# Substitutions in a minibinder against ribosomal RNA large subunit methyltransferase H

The target is ribosomal RNA large subunit methyltransferase H from Alphaproteobacteria.

Target sequence: MNLTLAAIGRLKSQEPEHILTLDWMGRADAMGKPLGFKSVRLMEVDPRLREPDRDKEAAALLAAIEPGSFIIALDERGDTPGSVRFANRLAALRDQGTRQVVLVIGGPDGHGEALKRAAHQSLAFGSWTWPHKLVRAMAAEQIYRAIAILSGTPYHRV

Starting binder sequence: MSIKELPEEVRNIIKYIFLKSFAKFLEELDKALKELGFSDEETDEILNKEREENAKEYKRLFG

The predicted pose of the binder on its target:
């Protein structure tokens, strides 16, 4: 199963939030391969808007997401499963034969309606009052922890 | 001199240490709480509260 963290906006290569995001995603990618996670990657989507526009952001995200992907919207009003339950949700999607899961971080104004309608689930990794750059770093850390939890589970039971 | 007054390269190093140390702290806290017999729900509540406090501290330090 392919796992993608999709985010609105680009960070510069020297920004600590970007460096840590790529580090966590890279570690999760390497650890996930023997567990049936073919790839774990970041996808930055830059709609190049002068001002935030959640409808244009949603359209850009959906255009970049492969058709047939399982879409999880990261939203402050989503449920908060914790690390173990999140790991088990990813394992269940893998075991169901899901080809790709895309966790989506919107722009500063949240998700547009088209993204909300397309999303299969909504999650929050806690209260989403976090600064926008911090959100993707913390999401990447949560993905890494989920894969790490699955690596410690008896292999035939995941 | 506050962290905000330091050169950008130094501020980035401090921010990196802060975020990486926090991620390790959450990992060890999760492990310790589970070893002490806390439920998943109790553990998740504690970890989520710590993530919120970290976001406030991040904002205070790096603005």
């Amino acid at each position: 199963m392919n796992l993608t963290l999709a985010a609105i906006g680009r960070l510069k290569s020297q920004e600590p939030e970007h460096i840590l995001t790529l580090d966590w995603m890279g570690r999760a990618d390497a650890m996930g391969k023997p567990l049936g996670f073919k790839s774990v990657r970041l996808m930055e989507v830059d709609p190049r808007l002068r001002e935030p526009d959640r409808d244009k952001e949603a359209a850009a995200l959906l255009a970049a997401i492969e058709p047939g992907s399982f879409i999880i919207a990261l939203d402050e009003r989503g449920d908060t499963p914790g690390s173990v339950r999140f790991a088990n949700r990813l394992a269940a999607l893998r075991d169901q034969g899901t080809r790709q899961v895309v966790l989506v971080i919107g722009g500063p104004d949240g998700h547009g309606e088209a993204l909300k309608r397309a999303a299969h689930q909504s999650l929050a990794f806690g209260s989403w009052t976090w600064p926008h750059k911090l959100v993707r770093a913390m999401a990447a850390e949560q993905i890494y922890r989920a894969i790490a939890i699955l690596s410690g589970t008896p292999y035939h039971r995941v | 001199m506050s962290i905000k007054e330091l050169p950008e390269e130094v501020r980035n190093i401090i921010k990196y240490i802060f975020l990486k140390s926090f991620a390790k702290f959450l990992e060890e806290l999760d492990k310790a709480l589970k070893e002490l017999g806390f439920s998943d729900e109790e553990t998740d509540e504690i970890l989520n509260k710590e993530r919120e406090e970290n976001a406030k501290e991040y904002k205070r330090l790096f603005g």

All structures and outcomes below are computational predictions of the interface, and none is a laboratory measurement.

## 1. Mutant E41L/Y58R

E41L/Y58R seems, in the prediction, to diminish affinity sharply relative to the starting design. In the binder's second helix, Glu41 has no persistent contact, whereas Tyr58 hydrogen-bonds to target Glu17 and rests against Pro131 and Leu134. The mutant cannot be placed reliably. Loss of the ring is a plausible cause, although neither substitution is isolated, and the starting design remains the current lead.

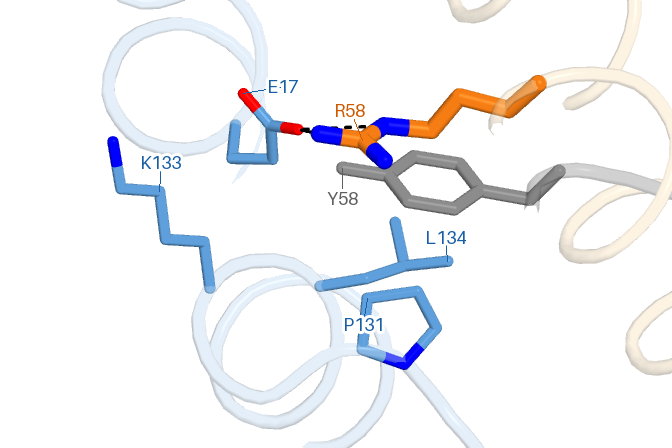
Y58R near target Glu17, Pro131 and Leu134, with the old side chain gray, the new one orange and target residues blue. Each close-up shows one of several predicted models, with close polar atoms joined by dashes; the discussion ignores those that don't recur across predictions.

## 2. Mutant Y16F

With Y16F, predicted binding is essentially unaffected. Tyrosine and phenylalanine at this first-helix position both lie against target Pro16 and Ile19, suggesting that the hydroxyl adds little in this design. The current lead is kept.

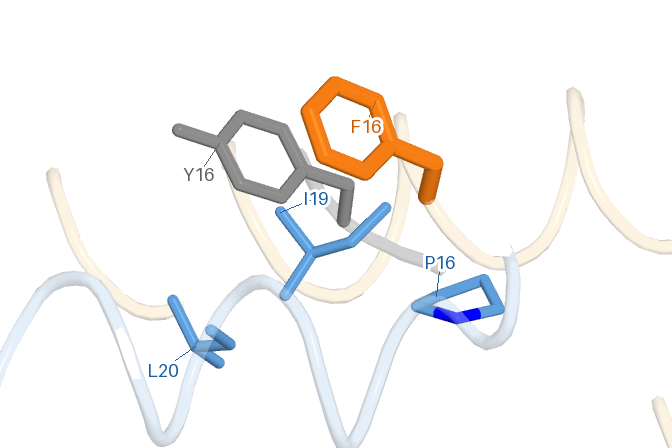
Y16F beside target Pro16, Ile19 and Leu20.

## 3. Mutant L19A

Following L19A, the modelled complex shows severely impaired binding. Binder Leu19, in the first helix, makes a hydrophobic contact with target Leu20, and the alanine mutant has no well-defined pose. A methyl group is probably too short to fill this space, and leucine stays.

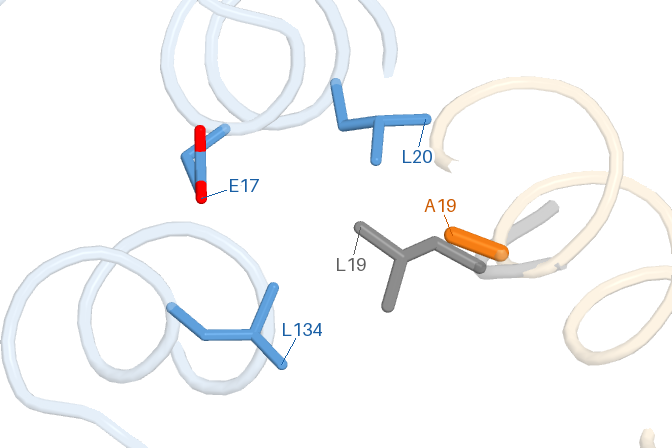
L19A with target Glu17, Leu20 and Leu134.

## 4. Mutant N12L/Y58Q

Following N12L/Y58Q, the complex is predicted to be much less stable, and the pair is discarded. Binder Asn12 only grazes target Pro16. Glutamine at position 58 can hydrogen-bond but lacks the flat ring that covers target Pro131 and Leu134, which may explain the uncertain placement, though N12L could also contribute.

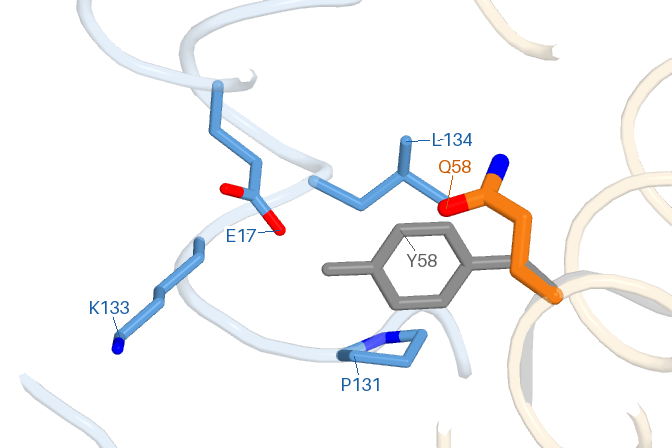
Y58Q overlaid on the earlier pose, near target Glu17, Pro131 and Leu134.

## 5. Mutant K20L/Y58W

Per the model, K20L/Y58W probably impairs recognition of the target severely, leaving no dependable pose. Binder Lys20 originally just brushes target Leu20. Tryptophan keeps position 58 aromatic but is bulkier and may not reproduce the hydrogen bond to target Glu17. The two effects cannot be separated, and neither substitution is retained.

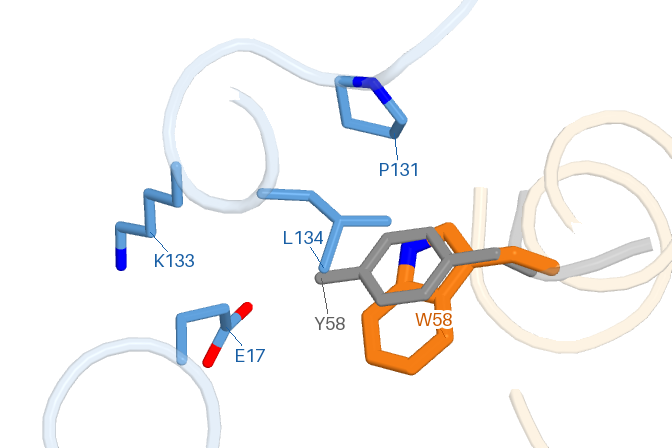
Y58W among target Glu17, Pro131, Lys133 and Leu134.

## 6. Mutant L19K/D44Q

Computationally, the binder carrying L19K/D44Q compares very unfavorably with the current lead and is dropped. Binder Leu19 and Asp44 contact target Leu20 and Gly82, respectively, whereas the mutant adopts no clear binding mode. A charge beside the target leucine is likely to be costly, but D44Q may share responsibility.

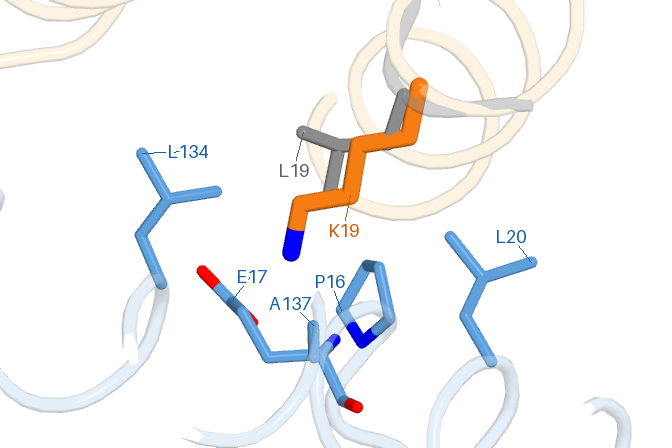
L19K overlaid on the earlier pose, near target Glu17, Leu20 and Leu134.

## 7. Mutant L19M/E27M

L19M/E27M seems to enhance predicted affinity, and the mutant becomes the current lead. Binder Met19 keeps the contact with target Leu20 and also reaches Pro16 and Glu17. Farther along the first helix, Glu27 had no lasting partner, but Met27 meets target Trp24, Tyr155 and His156, and binder Lys31 now touches His156 too. Both flexible, nonpolar side chains extend the interface, so either may contribute.

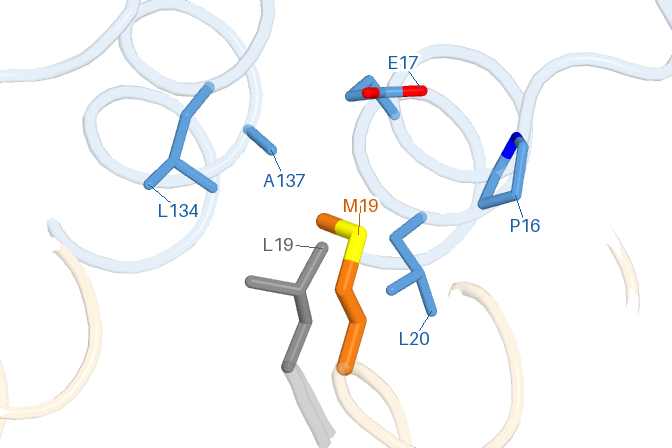
L19M with target Pro16, Glu17 and Leu20.

## 8. Mutant Y16F in the L19M/E27M background

With Y16F, predicted binding now suffers, and the current lead stands. Binder Tyr16 touches target Pro16 and Leu20, while Phe16 keeps only Pro16. Binder Glu52 also loses its hydrogen bond to the target Ser127 backbone, although Lys20 is no longer close to the like-charged target Arg27. The contrast with mutant 2 suggests that this substitution depends on its surroundings.

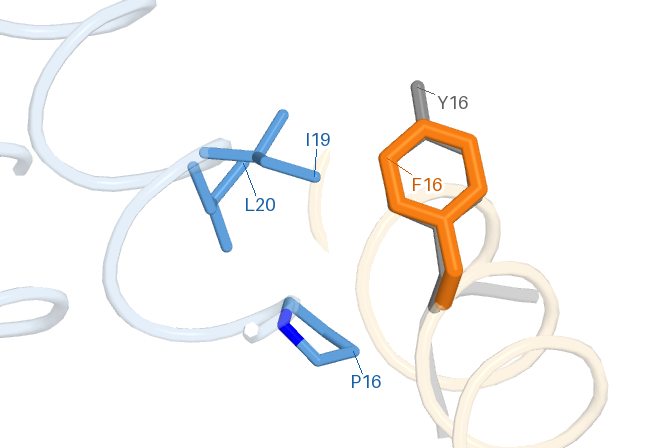
Y16F alongside target Pro16, Ile19 and Leu20.

## 9. Mutant N12V

Following N12V, the modelled complex shows greatly impaired binding, so asparagine stays. Either residue touches target Pro16, but binder Lys15 loses its packing against target Glu17, and Glu52 loses its Ser127 backbone hydrogen bond and Trp130 packing. The local contact does not explain this result. Valine's branching may disturb the first helix.

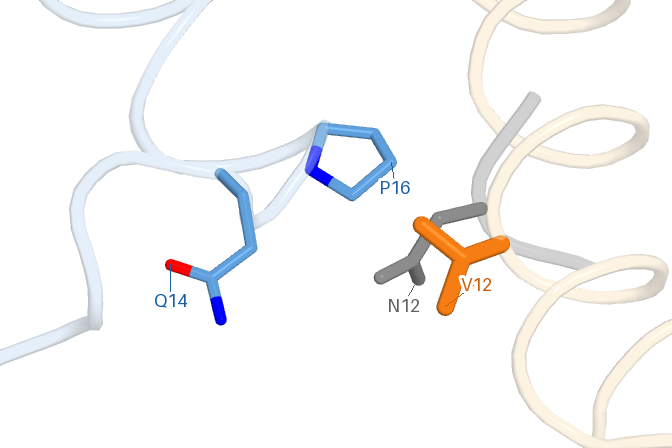
N12V next to target Gln14 and Pro16.

## 10. Mutant Y16E/A23S

Following Y16E/A23S, the complex is expected to be far less stable, and its geometry becomes uncertain. In the current lead, which is kept, binder Tyr16 covers target Pro16 and Leu20, and Ala23 faces Trp24. Both substitutions bring polar groups to hydrophobic surfaces, probably shedding water without gaining a partner.

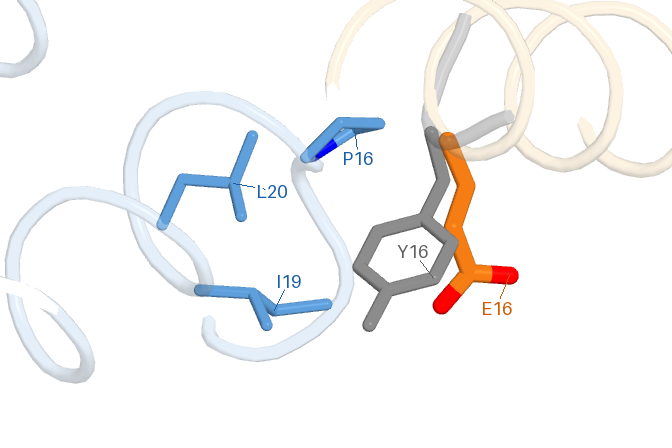
Y16E overlaid on the earlier pose, near target Pro16, Ile19 and Leu20.

## 11. Mutant K31I/E52R

Per the model, K31I/E52R probably impairs recognition, and it is not adopted. Binder Ile31 lacks the contact that Lys31 makes with target His156. In the second helix, Arg52 still touches target Trp130 but gives up the glutamate's hydrogen bonds to that residue and the Ser127 backbone. This loop appears to prefer an acceptor, and a new contact between binder Asp44 and target Gly82 does not offset the losses.

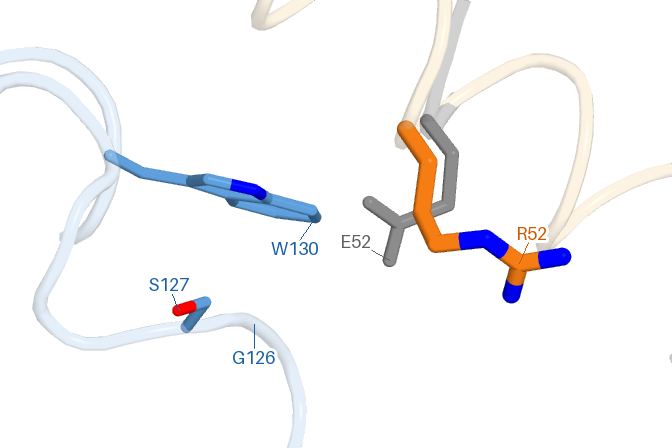
E52R beside target Gly126, Ser127 and Trp130.

## 12. Mutant K20M

Computationally, the K20M binder compares very poorly with the current lead and has no trustworthy pose. Binder Lys20 forms a salt bridge with target Asp23 while lying near Arg27. Methionine removes both attraction and repulsion, and the outcome suggests that the attraction matters more. Lysine is retained.

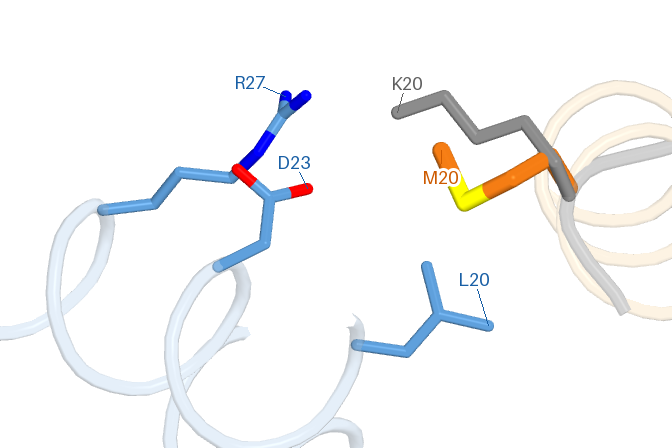
K20M overlaid on the earlier pose, near target Leu20, Asp23 and Arg27.

## 13. Mutant A23F

A23F seems to enhance modelled affinity and gives the new current lead. Binder Ala23 reaches only target Trp24, whereas Phe23 also engages Leu20, Ala137, Met138 and Glu141. Binder Arg51 additionally settles against target Trp130. The ring probably fills a largely hydrophobic hollow between target helices that alanine leaves open.

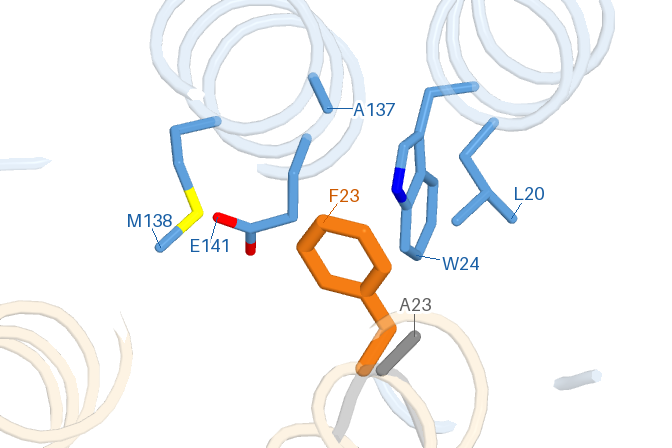
A23F among target Leu20, Trp24, Ala137, Met138 and Glu141.

## 14. Mutant M27D/N48Y

As for M27D/N48Y, predicted binding is about unchanged, and the current lead is kept. Binder Asp27 retains target Tyr155 but loses Trp24 and His156. At position 48, tyrosine trades a hydrogen bond to target Gln142 for packing against Phe125 and Gly126. Binder Asp30 and Asp44 lose interactions with target Tyr155 and Ser83, respectively, while Lys34 escapes the like charge of Arg145. Gains and losses may cancel.

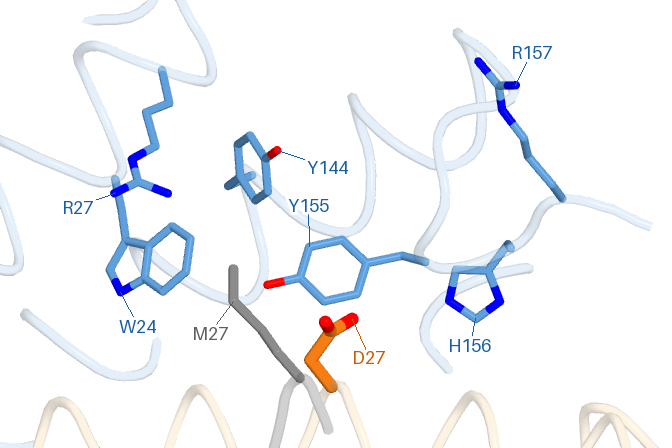
M27D near target Trp24, Tyr155 and His156.

## 15. Mutant L26N

Following L26N, the modelled complex shows much the same binding. Binder Leu26 only skims target Glu141 and Tyr155, and Asn26 has no consistent contact. Binder Glu52 also stops packing against target Ser127. Position 26 appears peripheral, and the substitution is not carried forward.

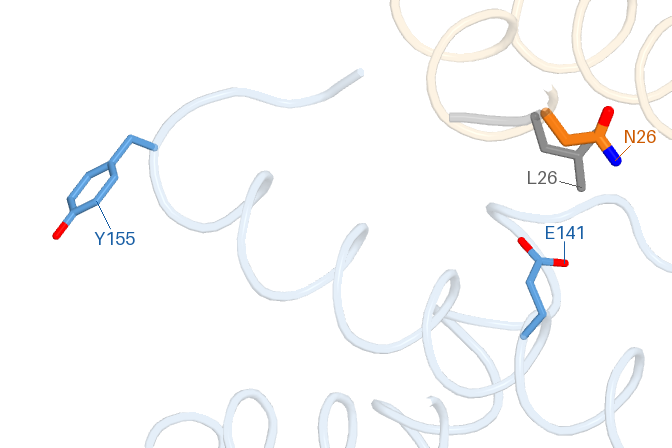
L26N with target Glu141 and Tyr155.

## 16. Mutant Y16F/M27W

Following Y16F/M27W, the complex is predicted to be more stable, making this mutant the current lead. Binder Phe16 adds target Ile19 to the Pro16 and Leu20 contacts. Trp27 keeps target Trp24 and Tyr155, exchanges His156 for Tyr144 and Arg145, and hydrogen-bonds to Glu141. Binder Lys31 moves from target His156 to Tyr155, which Asp30 releases, and Lys34 no longer lies near Arg145. The indole's broad face and NH donor suit this site, but its contribution is not isolated from that of Y16F.

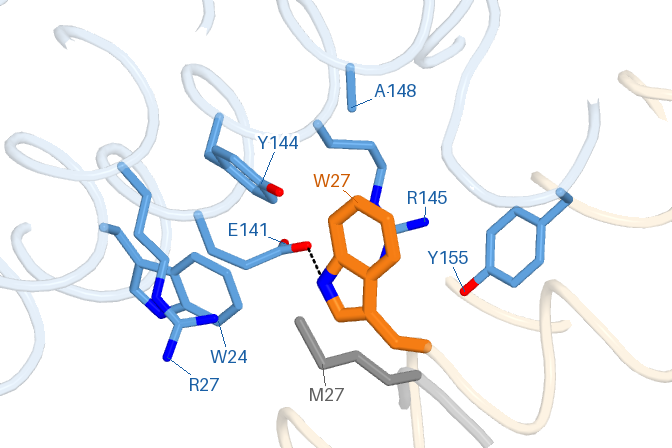
M27W among target Trp24, Glu141, Tyr144, Arg145 and Tyr155.

## 17. Mutant K20P/K31D

Per the model, K20P/K31D probably impairs recognition severely, and the mutant is set aside without a reliable pose. In the current lead, binder Lys20 lightly touches target Leu20, and Lys31 leans on Tyr155. Proline is likely to distort the first helix, while aspartate lacks lysine's long aliphatic stem. Either could be responsible.

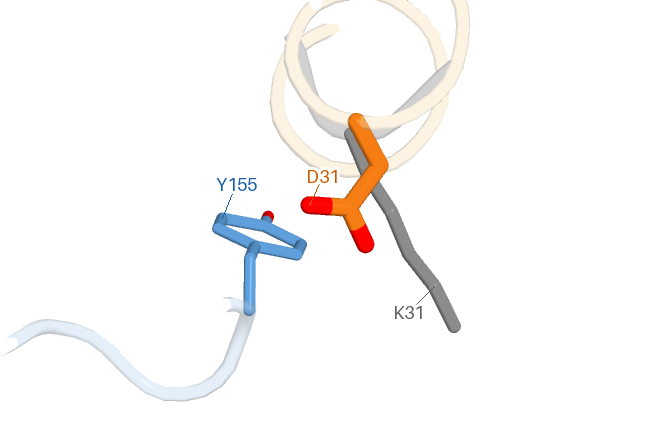
K31D overlaid on the earlier pose, near target Tyr155.

## 18. Mutant W27E/N54F

Computationally, the W27E/N54F binder compares unfavorably with the current lead and is not kept. Binder Glu27 still touches target Trp24 and forms a salt bridge with Arg27, but the contacts with Glu141, Tyr144, Arg145 and Tyr155 disappear, as does that between binder Lys31 and Tyr155. Binder Phe54 reaches target Leu134, where Asn54 only grazed Met138. The new interactions apparently cannot replace the indole.

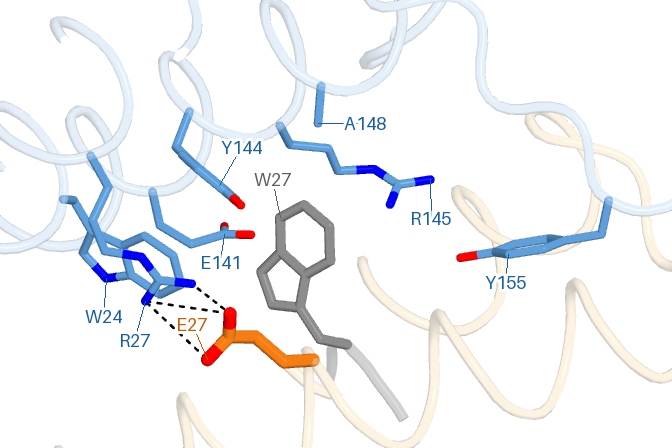
W27E near target Trp24, Arg27, Glu141 and Tyr155.

## 19. Mutant R51A/K59Y

R51A/K59Y seems to diminish predicted affinity and is rejected. Binder Arg51 lies across target Trp130 and Met138 and pairs with Glu141, despite the nearby positive Arg145. Ala51 keeps only a faint Met138 contact. Binder Tyr59 touches target Pro131 as lysine does, and Lys31 loses Tyr155. Truncating the arginine is the likelier cause, although it is not tested alone.

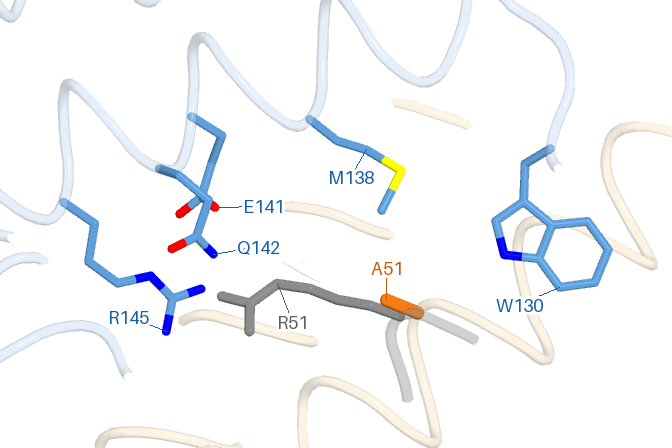
R51A with target Trp130, Met138, Glu141 and Arg145.

## Final design and target preferences

The best design is mutant 16, which carries Y16F/L19M/A23F/E27W relative to the start. It is predicted to bind far better than the starting design, with a confidently modelled interface.

Final sequence: MSIKELPEEVRNIIKFIFMKSFFKFLWELDKALKELGFSDEETDEILNKEREENAKEYKRLFG

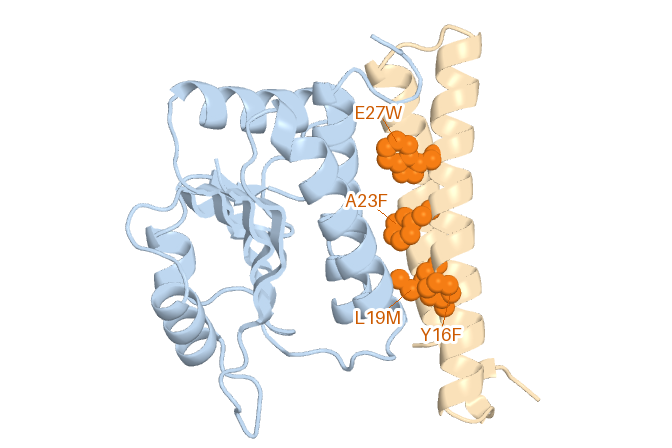
The final complex, with the target pale blue, the binder pale orange and side chains that differ from the start as orange spheres.

The predictions favor large hydrophobic side chains along the binder's first helix. These are an aromatic residue at 16 against target Pro16, Ile19 and Leu20, methionine at 19 against Glu17 and Leu20, phenylalanine at 23 between Trp24 and Met138, and tryptophan at 27 beside Tyr144 and Tyr155, donating a hydrogen bond to Glu141. Binder Lys15 and Asp30 flank this strip through salt bridges with target Glu17 and Arg145.

On the second helix, the predictions favor keeping Arg51 for target Glu141 and Trp130, Glu52 as an acceptor for Ser127 and Trp130, and Tyr58 for Glu17, Pro131 and Leu134, although the evidence comes from paired substitutions. Binder position 26 appears tolerant. Single substitutions argue against alanine at 19, valine at 12 and methionine in place of Lys20, while paired ones caution against charges at 16 or 19 and proline within the first helix.